# Antibody design against ClpS: wiki notes

The target is the bacterial ATP-dependent Clp protease adapter protein ClpS, which helps deliver proteins to the Clp protease for degradation. The binder is an antibody Fv, with one heavy and one light variable domain. Structures and binding effects alike are computed, not measured, and may be mistaken.

Target sequence: MPDDTPTQRQEDDTEFESELPTVVAPKVALVFHDDPETPADFVLHLLERFCGQDETRAREIVRRLADKGQAVAGEFNQAVGRIKLGQVQEAARGKYPFRATLEPLD

Starting design, heavy and light chains: VH: QVQLQQSGAELVRPGTSVKVSCKASGYDITVYSIEWIKQRPGQGLEWIGVIYFDDGNTNYNEKFRVKATLTADKSSSTAYMQLSSLTSDDSAVYFCARSARPYWGQGTLVTVSA VL: DIVMTQAAPSVPVTPGESVSISCRSSKSLVDSFGITQLFWFLQRPGQSPQVLIYRASNRYSGVPDRFSGSGSGTAFTLRISRVEAEDVGVYYCMQNLQQPLTFGSGTRLEIK

Computed backbone of the complex, before any changes:
Amino acid sequence: MPDDTPTQRQEDDTEFESELPTVVAPKVALVFHDDPETPADFVLHLLERFCGQDETRAREIVRRLADKGQAVAGEFNQAVGRIKLGQVQEAARGKYPFRATLEPLD
Amino acid sequence: QVQLQQSGAELVRPGTSVKVSCKASGYDITVYSIEWIKQRPGQGLEWIGVIYFDDGNTNYNEKFRVKATLTADKSSSTAYMQLSSLTSDDSAVYFCARSARPYWGQGTLVTVSA
Amino acid sequence: DIVMTQAAPSVPVTPGESVSISCRSSKSLVDSFGITQLFWFLQRPGQSPQVLIYRASNRYSGVPDRFSGSGSGTAFTLRISRVEAEDVGVYYCMQNLQQPLTFGSGTRLEIK
Repeated sequence: MPDDTPTQRQEDDTEFESELPTVVAPKVALVFHDDPETPADFVLHLLERFCGQDETRAREIVRRLADKGQAVAGEFNQAVGRIKLGQVQEAARGKYPFRATLEPLD
Repeated sequence: QVQLQQSGAELVRPGTSVKVSCKASGYDITVYSIEWIKQRPGQGLEWIGVIYFDDGNTNYNEKFRVKATLTADKSSSTAYMQLSSLTSDDSAVYFCARSARPYWGQGTLVTVSA
Repeated sequence: DIVMTQAAPSVPVTPGESVSISCRSSKSLVDSFGITQLFWFLQRPGQSPQVLIYRASNRYSGVPDRFSGSGSGTAFTLRISRVEAEDVGVYYCMQNLQQPLTFGSGTRLEIK
């Protein structure tokens, strides 16, 4: 049976395929840090808007953050994690002393 | 302002049950849980357990798992602790407290007297 | 269960002087983020406990700066400088690393 894979006109995606077979994309944790001034509803917003958390999970993360002082907001590959970090920091800029970091996952 | 208002003192007989309430106000009750703590006269503090308003989930100190039942009513912002099969060892002040950013209620004295 | 030990049941102090209250835990209270999960509370006579210090060294809102917490791992100290009469009461440490949450037996601060 001949291969009938249709040749579709693709947007030229010039990203290279993973021809680096031994390289695994690094994973990072986006870690939120507790502070006395940032409101819980703002943190919920960040988690839902930028970190891919549904309401139930976001509330659990907010509880953990308040209780323990730090909480993982999400796990991402490093490139995506940097984007998410930038998004949450920019959302808080000039409003709250909110702080997040990227931590290696091992 | 954060406030945890507990129900009044109870004088009860051995073998009965009692239910203590803790009404929360002044903060987002779906974020913080309610802890329950026992203090016998002139003695230290014992953690009984925790309850979450959002989903009613609980966790108990094993010492109190049979003795205490924690419930919560999100619509009234009130947490409850029921103590069953009361004995004199249950005579104590019972506190509710907000987790994480602790604020303690005023305490409820339970006296079990034959 | 994590055992919290306050070896001194009471500590006498003269107003205006400083005092330290010690607490030890049966295991490290440092969590996976490197945060020490240790509280200090004060219970004044006839009152409910109030938080003084969270995460070993952070003063709670409204707590005077003459209260300070220090320590790591399994050994912790609450220092009270320039003790005032209203500082009398029982001081408790509590661990928040794991459930069940556990308290030290308390140290009574007494004016001599």

Residues are numbered sequentially along each chain, not by an antibody scheme.

In its modelled pose, the starting design covers a helical face of the target and the strand beside it. In the heavy chain, D28 forms a salt bridge with target R59, T30 hydrogen-bonds to the same arginine, and V31 packs against A40 and V62. Heavy Y52 rests on R63, A100 lies against A66 and D67, and R101 forms a salt bridge with D34. The light chain takes the other side. Its F33 packs on V31, Q70, A71 and V72, I35 on G69 and Q70, and Q37 on K68. Light R55 also pairs with D34, while N96 hydrogen-bonds around D67 and K68.

Each step below changes the incumbent, the best design so far, and is compared with it.

## 1. Heavy Y52R + light R55T + light N96D

Three changes come together. Heavy Y52, in CDR-H2, packs on target R63. Light R55, in CDR-L2, forms a salt bridge with D34 and hydrogen-bonds to the backbone of A66. Light N96, in CDR-L3, hydrogen-bonds to D67 and to the backbones of D67 and K68.

The triple variant is predicted to lose a great deal of affinity, and the incumbent stays. The model finds no reliable placement for it, so there are no new contacts to read. One likely factor is that T55 has no charge to pair with D34, but the three changes can't be separated.

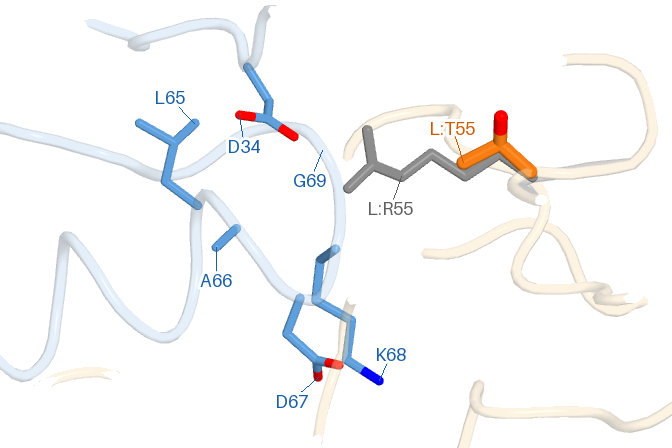
Light R55T laid onto the earlier design's pose, with the old side chain gray, the new one orange and target residues D34, A66 and G69 among those in blue. In every panel, a dashed line is a polar contact in that particular model; some don't hold up in repeat predictions, and the text doesn't count them.

## 2. Heavy V31I + heavy A100R + light R55P

Heavy V31, in CDR-H1, packs on target A40 and V62. Heavy A100, in CDR-H3, sits against A66 and D67. Light R55 holds the D34 salt bridge described above.

This variant is modelled to associate far less readily than the incumbent, which is kept. Its pose can't be trusted either. Proline at light 55, like threonine, can't replace the arginine's charge, which may be part of the trouble. The contribution of each change stays unknown.

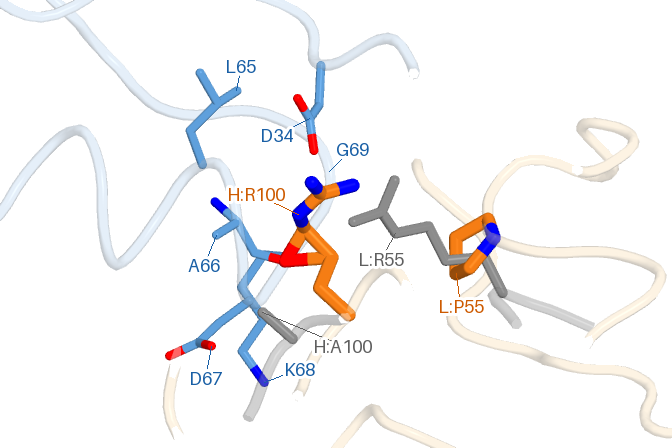
Heavy A100R and light R55P, shown near target residues D34, A66, D67 and G69.

## 3. Heavy T30S + light F33L

Heavy T30, in CDR-H1, hydrogen-bonds to target R59. Light F33, in CDR-L1, spreads over V31, Q70, A71 and V72.

Consider the pair T30S + F33L: it is predicted to worsen binding by a wide margin, so the incumbent is unchanged. The model can't settle the complex. Serine keeps the hydroxyl of threonine, whereas leucine gives up the aromatic ring, so the light-chain change is the likelier culprit, though this step doesn't isolate it.

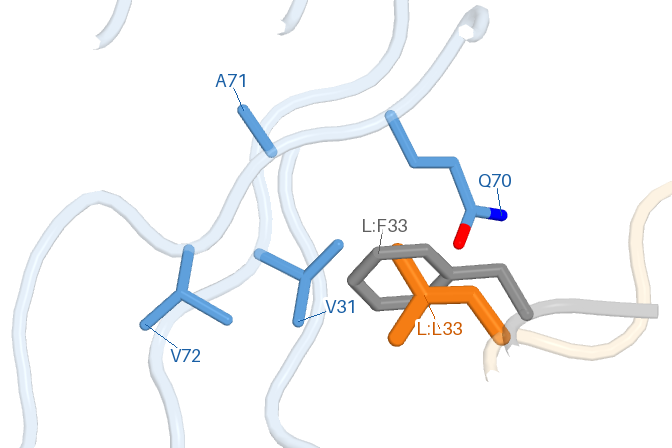
Light F33L beside target residues V31, Q70, A71 and V72.

## 4. Heavy R101Y

Heavy R101, in CDR-H3, forms a salt bridge with target D34 and hydrogen-bonds to the backbone of A66. This is a single change.

The interaction between the target and the R101Y variant is predicted to suffer badly, and the incumbent holds. No dependable pose emerges. Tyrosine carries no positive charge, so losing the partner of D34 is a plausible cause.

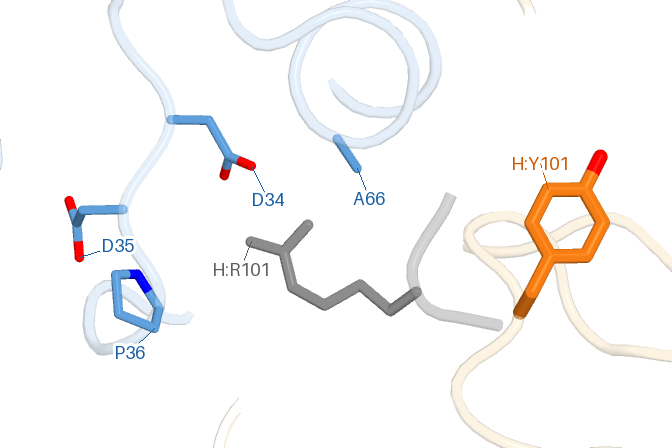
Heavy R101Y laid onto the earlier design's pose, near target residues D34, D35, P36 and A66.

## 5. Heavy D54S + light F33V

Heavy D54, in CDR-H2, has only marginal contact with target R63. Light F33 still packs on V31, Q70, A71 and V72.

Together, D54S + F33V are expected to compromise affinity for the target severely, and the incumbent remains. The modelled complex is again too uncertain to interpret. Valine is smaller than phenylalanine and has no ring, so it probably covers this patch poorly, but the loss of the aspartate may also count.

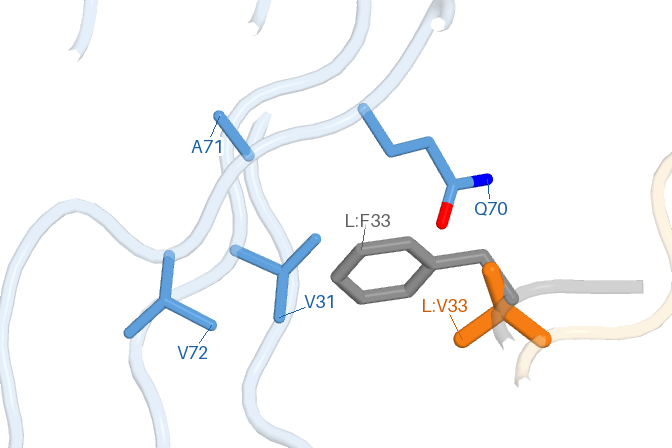
Light F33V laid onto the earlier design's pose, near target residues V31, Q70, A71 and V72.

## 6. Heavy Y32I

Heavy Y32, in CDR-H1, makes only slight contact with target A66.

The Y32I variant is predicted to lose much of its affinity, so the incumbent carries on. It has no convincing pose. The old residue's few contacts don't explain so large an effect. Y32 may matter for the shape of the binder itself, but nothing here shows that.

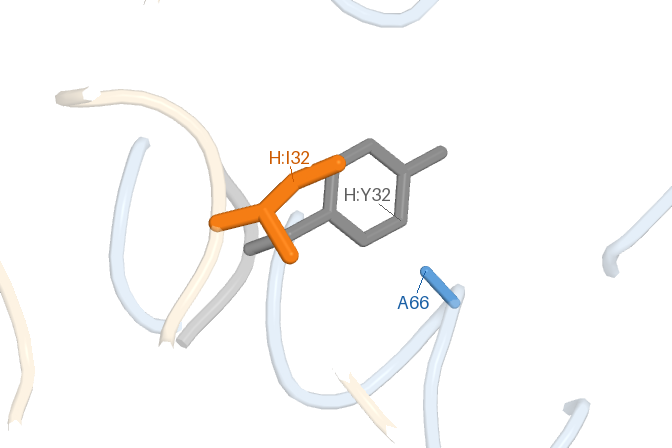
Heavy Y32I laid onto the earlier design's pose, near target residue A66.

## 7. Heavy A100H + light Q37R

Heavy A100 packs on target A66 and D67. Light Q37, in CDR-L1, packs on K68 and hydrogen-bonds to its backbone.

The double variant is computed to associate much less readily than the incumbent, which stays in place. The model offers no firm position for either new side chain. R37 would bring a positive charge close to positively charged K68, a likely handicap, though H100 may contribute as well.

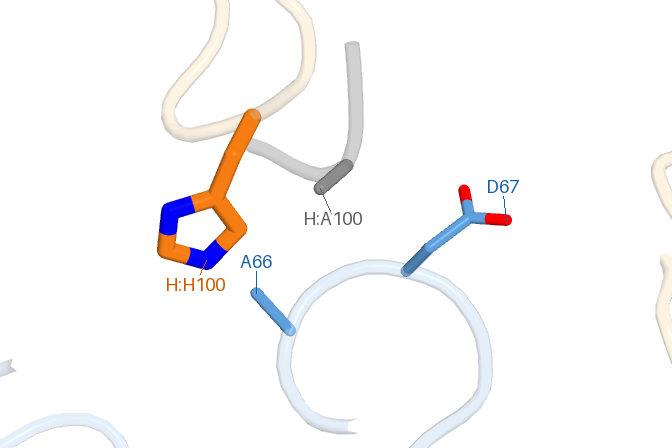
Heavy A100H laid onto the earlier design's pose, near target residues A66 and D67.

## 8. Light F33M + light I35V + light R55E

All three changes are in the light chain. F33 covers target V31, Q70, A71 and V72, I35 packs on G69 and Q70, and R55 forms the salt bridge with D34.

Consider F33M + I35V + R55E: the combination is predicted to worsen binding greatly, and the incumbent is retained. Its placement is unresolved. E55 would set a negative charge near negative D34, which probably hurts, but the step can't apportion the loss.

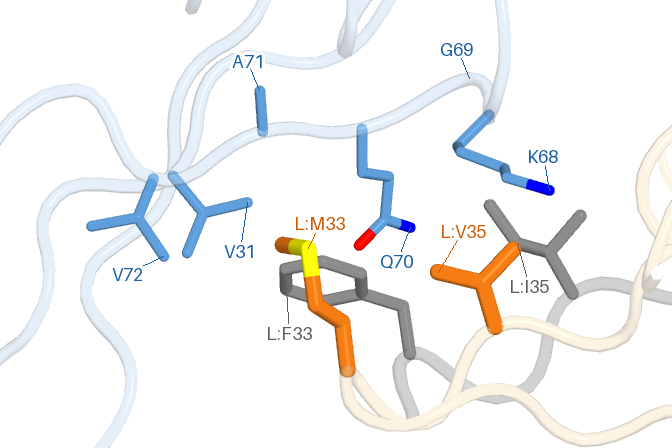
Light F33M and I35V, near target residues V31, G69, Q70, A71 and V72.

## 9. Heavy T30W

Heavy T30 hydrogen-bonds to target R59. This change replaces a small polar side chain with a large aromatic one.

The interaction between the target and the T30W variant is predicted to benefit plainly, and T30W is carried forward as the new incumbent. W30 packs on R59, V62 and R63. Heavy D54 gains a salt bridge with R59, while D28 loses its own and A100 no longer packs on A66. The likely gain is the broader surface that tryptophan buries.

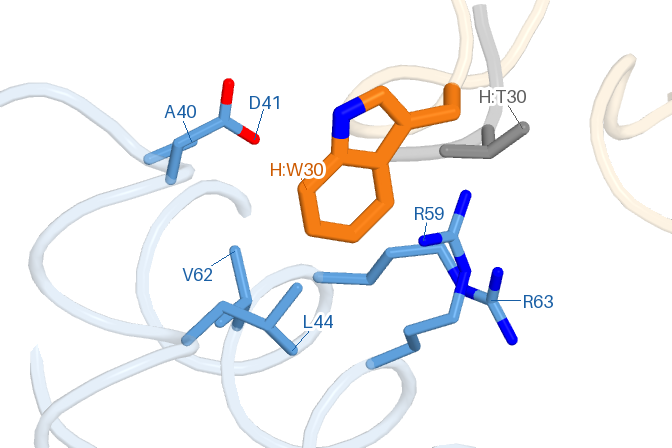
Heavy T30W among target residues D41, L44, R59, V62 and R63.

## 10. Heavy A100P

In the new incumbent, heavy A100 packs on target D67 alone.

The A100P change is predicted to compromise affinity for the target heavily, so the incumbent stands. The model loses its grip on the pose, and the modest contact made by A100 doesn't account for the size of the drop.

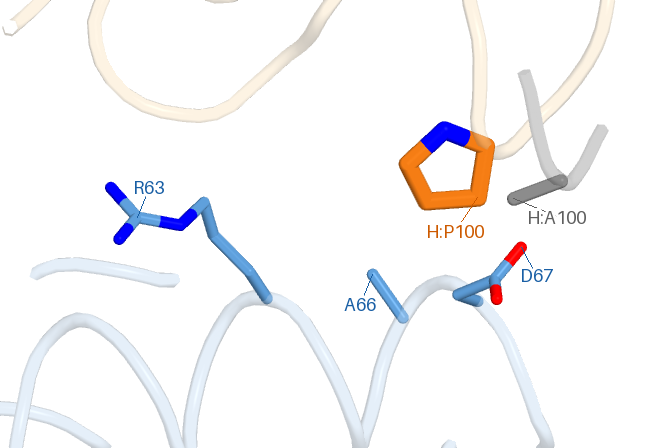
Heavy A100P laid onto the earlier design's pose, near target residues R63, A66 and D67.

## 11. Heavy D28N + light D31N

Both changes swap a negative aspartate for neutral asparagine. Heavy D28, no longer paired with R59, only grazes target A40. Light D31, in CDR-L1, only grazes K68.

The double variant is predicted to gain affinity plainly, and it becomes the incumbent. Light N31 now hydrogen-bonds to the backbone of K68, a likely help, while heavy N28 still has only slight contact, with A40 and D41. Elsewhere, light Q37 shifts its hydrogen bond from the backbone of K68 to that of D67, and light R55 packs on D34. Heavy Y52 and A100 lose their packing on R63 and D67. The credit can't be divided between the two changes.

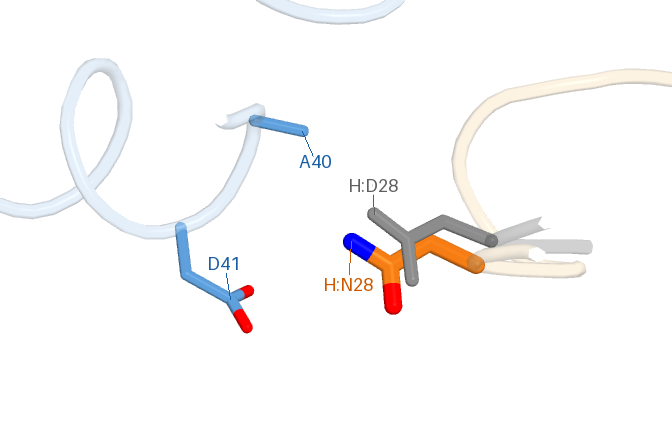
Heavy D28N near target residues A40 and D41.

## 12. Heavy W30R + light F33Q

Heavy W30 packs on target L44, R59 and V62. Light F33 packs on Q70, A71 and V72.

The pair is modelled to associate far less readily than the incumbent, which is kept. No steady arrangement is found. Both positions trade a broad aromatic side chain for a polar or charged one, a likely reason for the loss, though the step doesn't show which matters more.

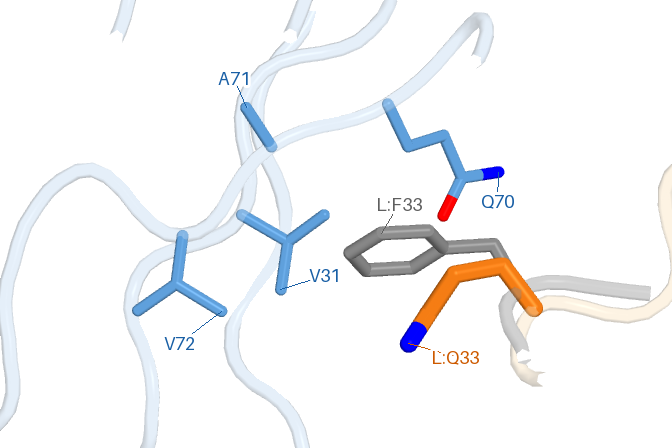
Light F33Q laid onto the earlier design's pose, near target residues V31, Q70, A71 and V72.

## 13. Heavy S33G

Heavy S33, in CDR-H1, has no lasting contact with the target.

Consider S33G, which is predicted to leave binding about where it was. The incumbent is not replaced. G33 makes no lasting contact either, which fits the flat result.

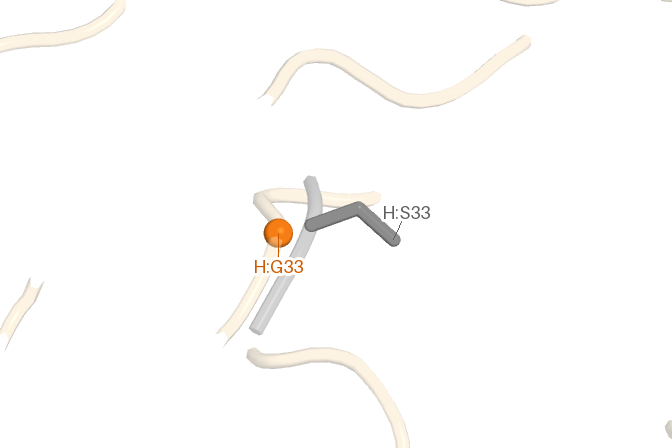
Heavy S33G, with no target residue close enough to be drawn.

## 14. Heavy A100P

This change returns on the current incumbent, where heavy A100 packs on target A66.

The interaction between the target and the A100P variant is predicted to suffer, plainly though not drastically, and the incumbent stays. P100 packs on both A66 and D67, N28 hydrogen-bonds to D41, and Y52 and light Q37 regain packing on R63 and K68. Against that, W30 loses L44 and V62, and D54 loses its salt bridge with R59. Those losses probably outweigh the gains.

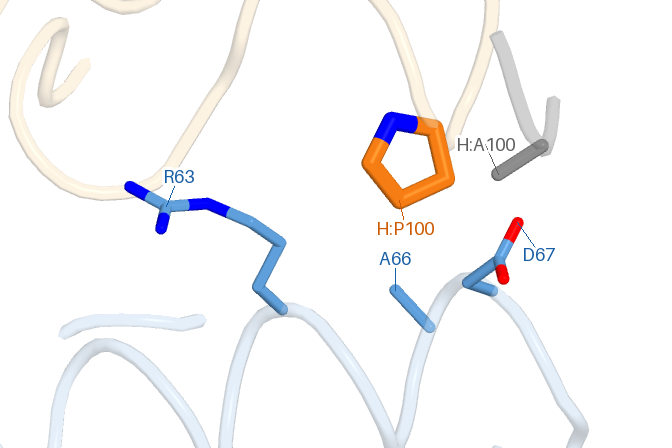
Heavy A100P near target residues R63, A66 and D67.

## 15. Light F33R

Light F33 packs on target Q70, A71 and V72. Here it is changed alone.

The F33R change is predicted to compromise affinity for the target severely, and the incumbent holds. The pose is not credible. A charged side chain is probably a poor match for the nonpolar surface of A71 and V72.

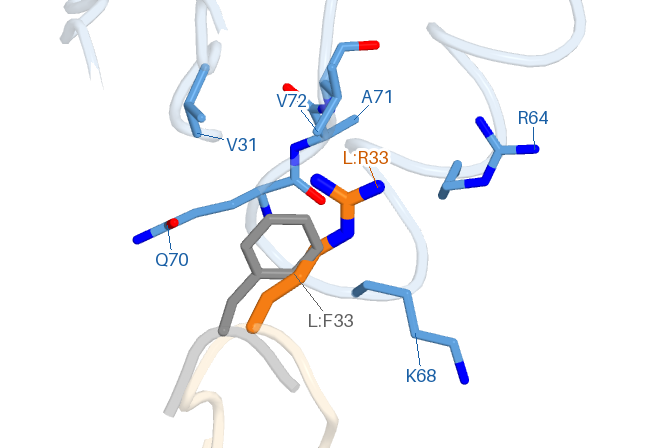
Light F33R laid onto the earlier design's pose, near target residues V31, K68, Q70, A71 and V72.

## 16. Heavy V31L + heavy S33G + heavy A100P

Heavy V31 packs on target V62, S33 touches nothing lasting, and A100 packs on A66.

The triple variant is predicted to gain affinity plainly and replaces the incumbent. L31 packs on A40, D41, L44 and R59, and its backbone hydrogen-bonds to R63. P100 reaches R63, A66 and D67, while G33 still makes no lasting contact. N28 hydrogen-bonds to D41, Y52 packs on R63 and D54 packs on R59, though W30 gives up its packing on L44, R59 and V62. The larger leucine likely helps by covering more surface, but V31L is never tried alone.

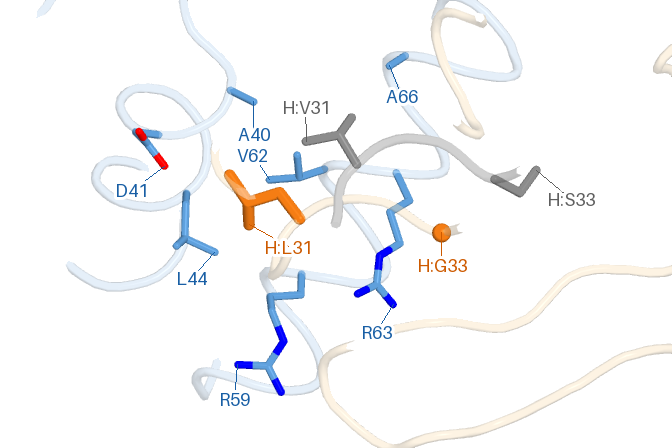
Heavy V31L and S33G near target residues A40, D41, L44, R59, V62 and R63.

## The final design

The design from step 16 is the overall best, predicted to bind far better than the start. It carries heavy D28N, T30W, V31L, S33G and A100P, and light D31N.

Final design, heavy and light chains: VH: QVQLQQSGAELVRPGTSVKVSCKASGYNIWLYGIEWIKQRPGQGLEWIGVIYFDDGNTNYNEKFRVKATLTADKSSSTAYMQLSSLTSDDSAVYFCARSPRPYWGQGTLVTVSA VL: DIVMTQAAPSVPVTPGESVSISCRSSKSLVNSFGITQLFWFLQRPGQSPQVLIYRASNRYSGVPDRFSGSGSGTAFTLRISRVEAEDVGVYYCMQNLQQPLTFGSGTRLEIK

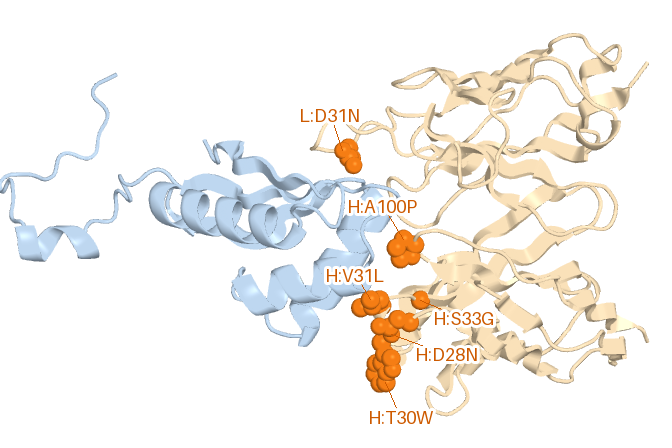
The whole final complex, with the target pale blue, the binder pale orange and the side chains that differ from the start as orange spheres.

## What this target wants from a binder

The predictions favor a positive charge facing D34. Heavy R101 is the clearer case, since its replacement by tyrosine fails alone. Light R55 forms the same kind of salt bridge, and threonine, proline and glutamate all fail there, though always alongside other changes.

At light 33, the predictions favor phenylalanine against the V31, Q70, A71 and V72 patch. Leucine, valine, methionine, glutamine and arginine all do badly, but only arginine is tested alone.

Around R59 and R63, they favor broad heavy-chain packing from CDR-H1, with acidic D54 nearby. T30W helps by itself. In the final model, however, L31 does most of the packing and W30 keeps only a backbone hydrogen bond to R63. Leucine at 31 appears only in a winning combination and isoleucine only in a losing one, so neither is settled.

Near K68 and D67, polar light-chain side chains suit the site: N31, Q37 and N96 all hydrogen-bond there in the final model. Changes at 37 and 96 are tested only within losing groups.

Heavy 100 depends on its surroundings. Proline loses twice alone yet sits in the final design, while arginine and histidine appear only in failing combinations. Heavy Y32 is best left alone, for reasons the contacts don't reveal, and heavy 33 tolerates glycine. Above all, the predictions advise against giving up the arginines that face D34 or the aromatic ring at light 33.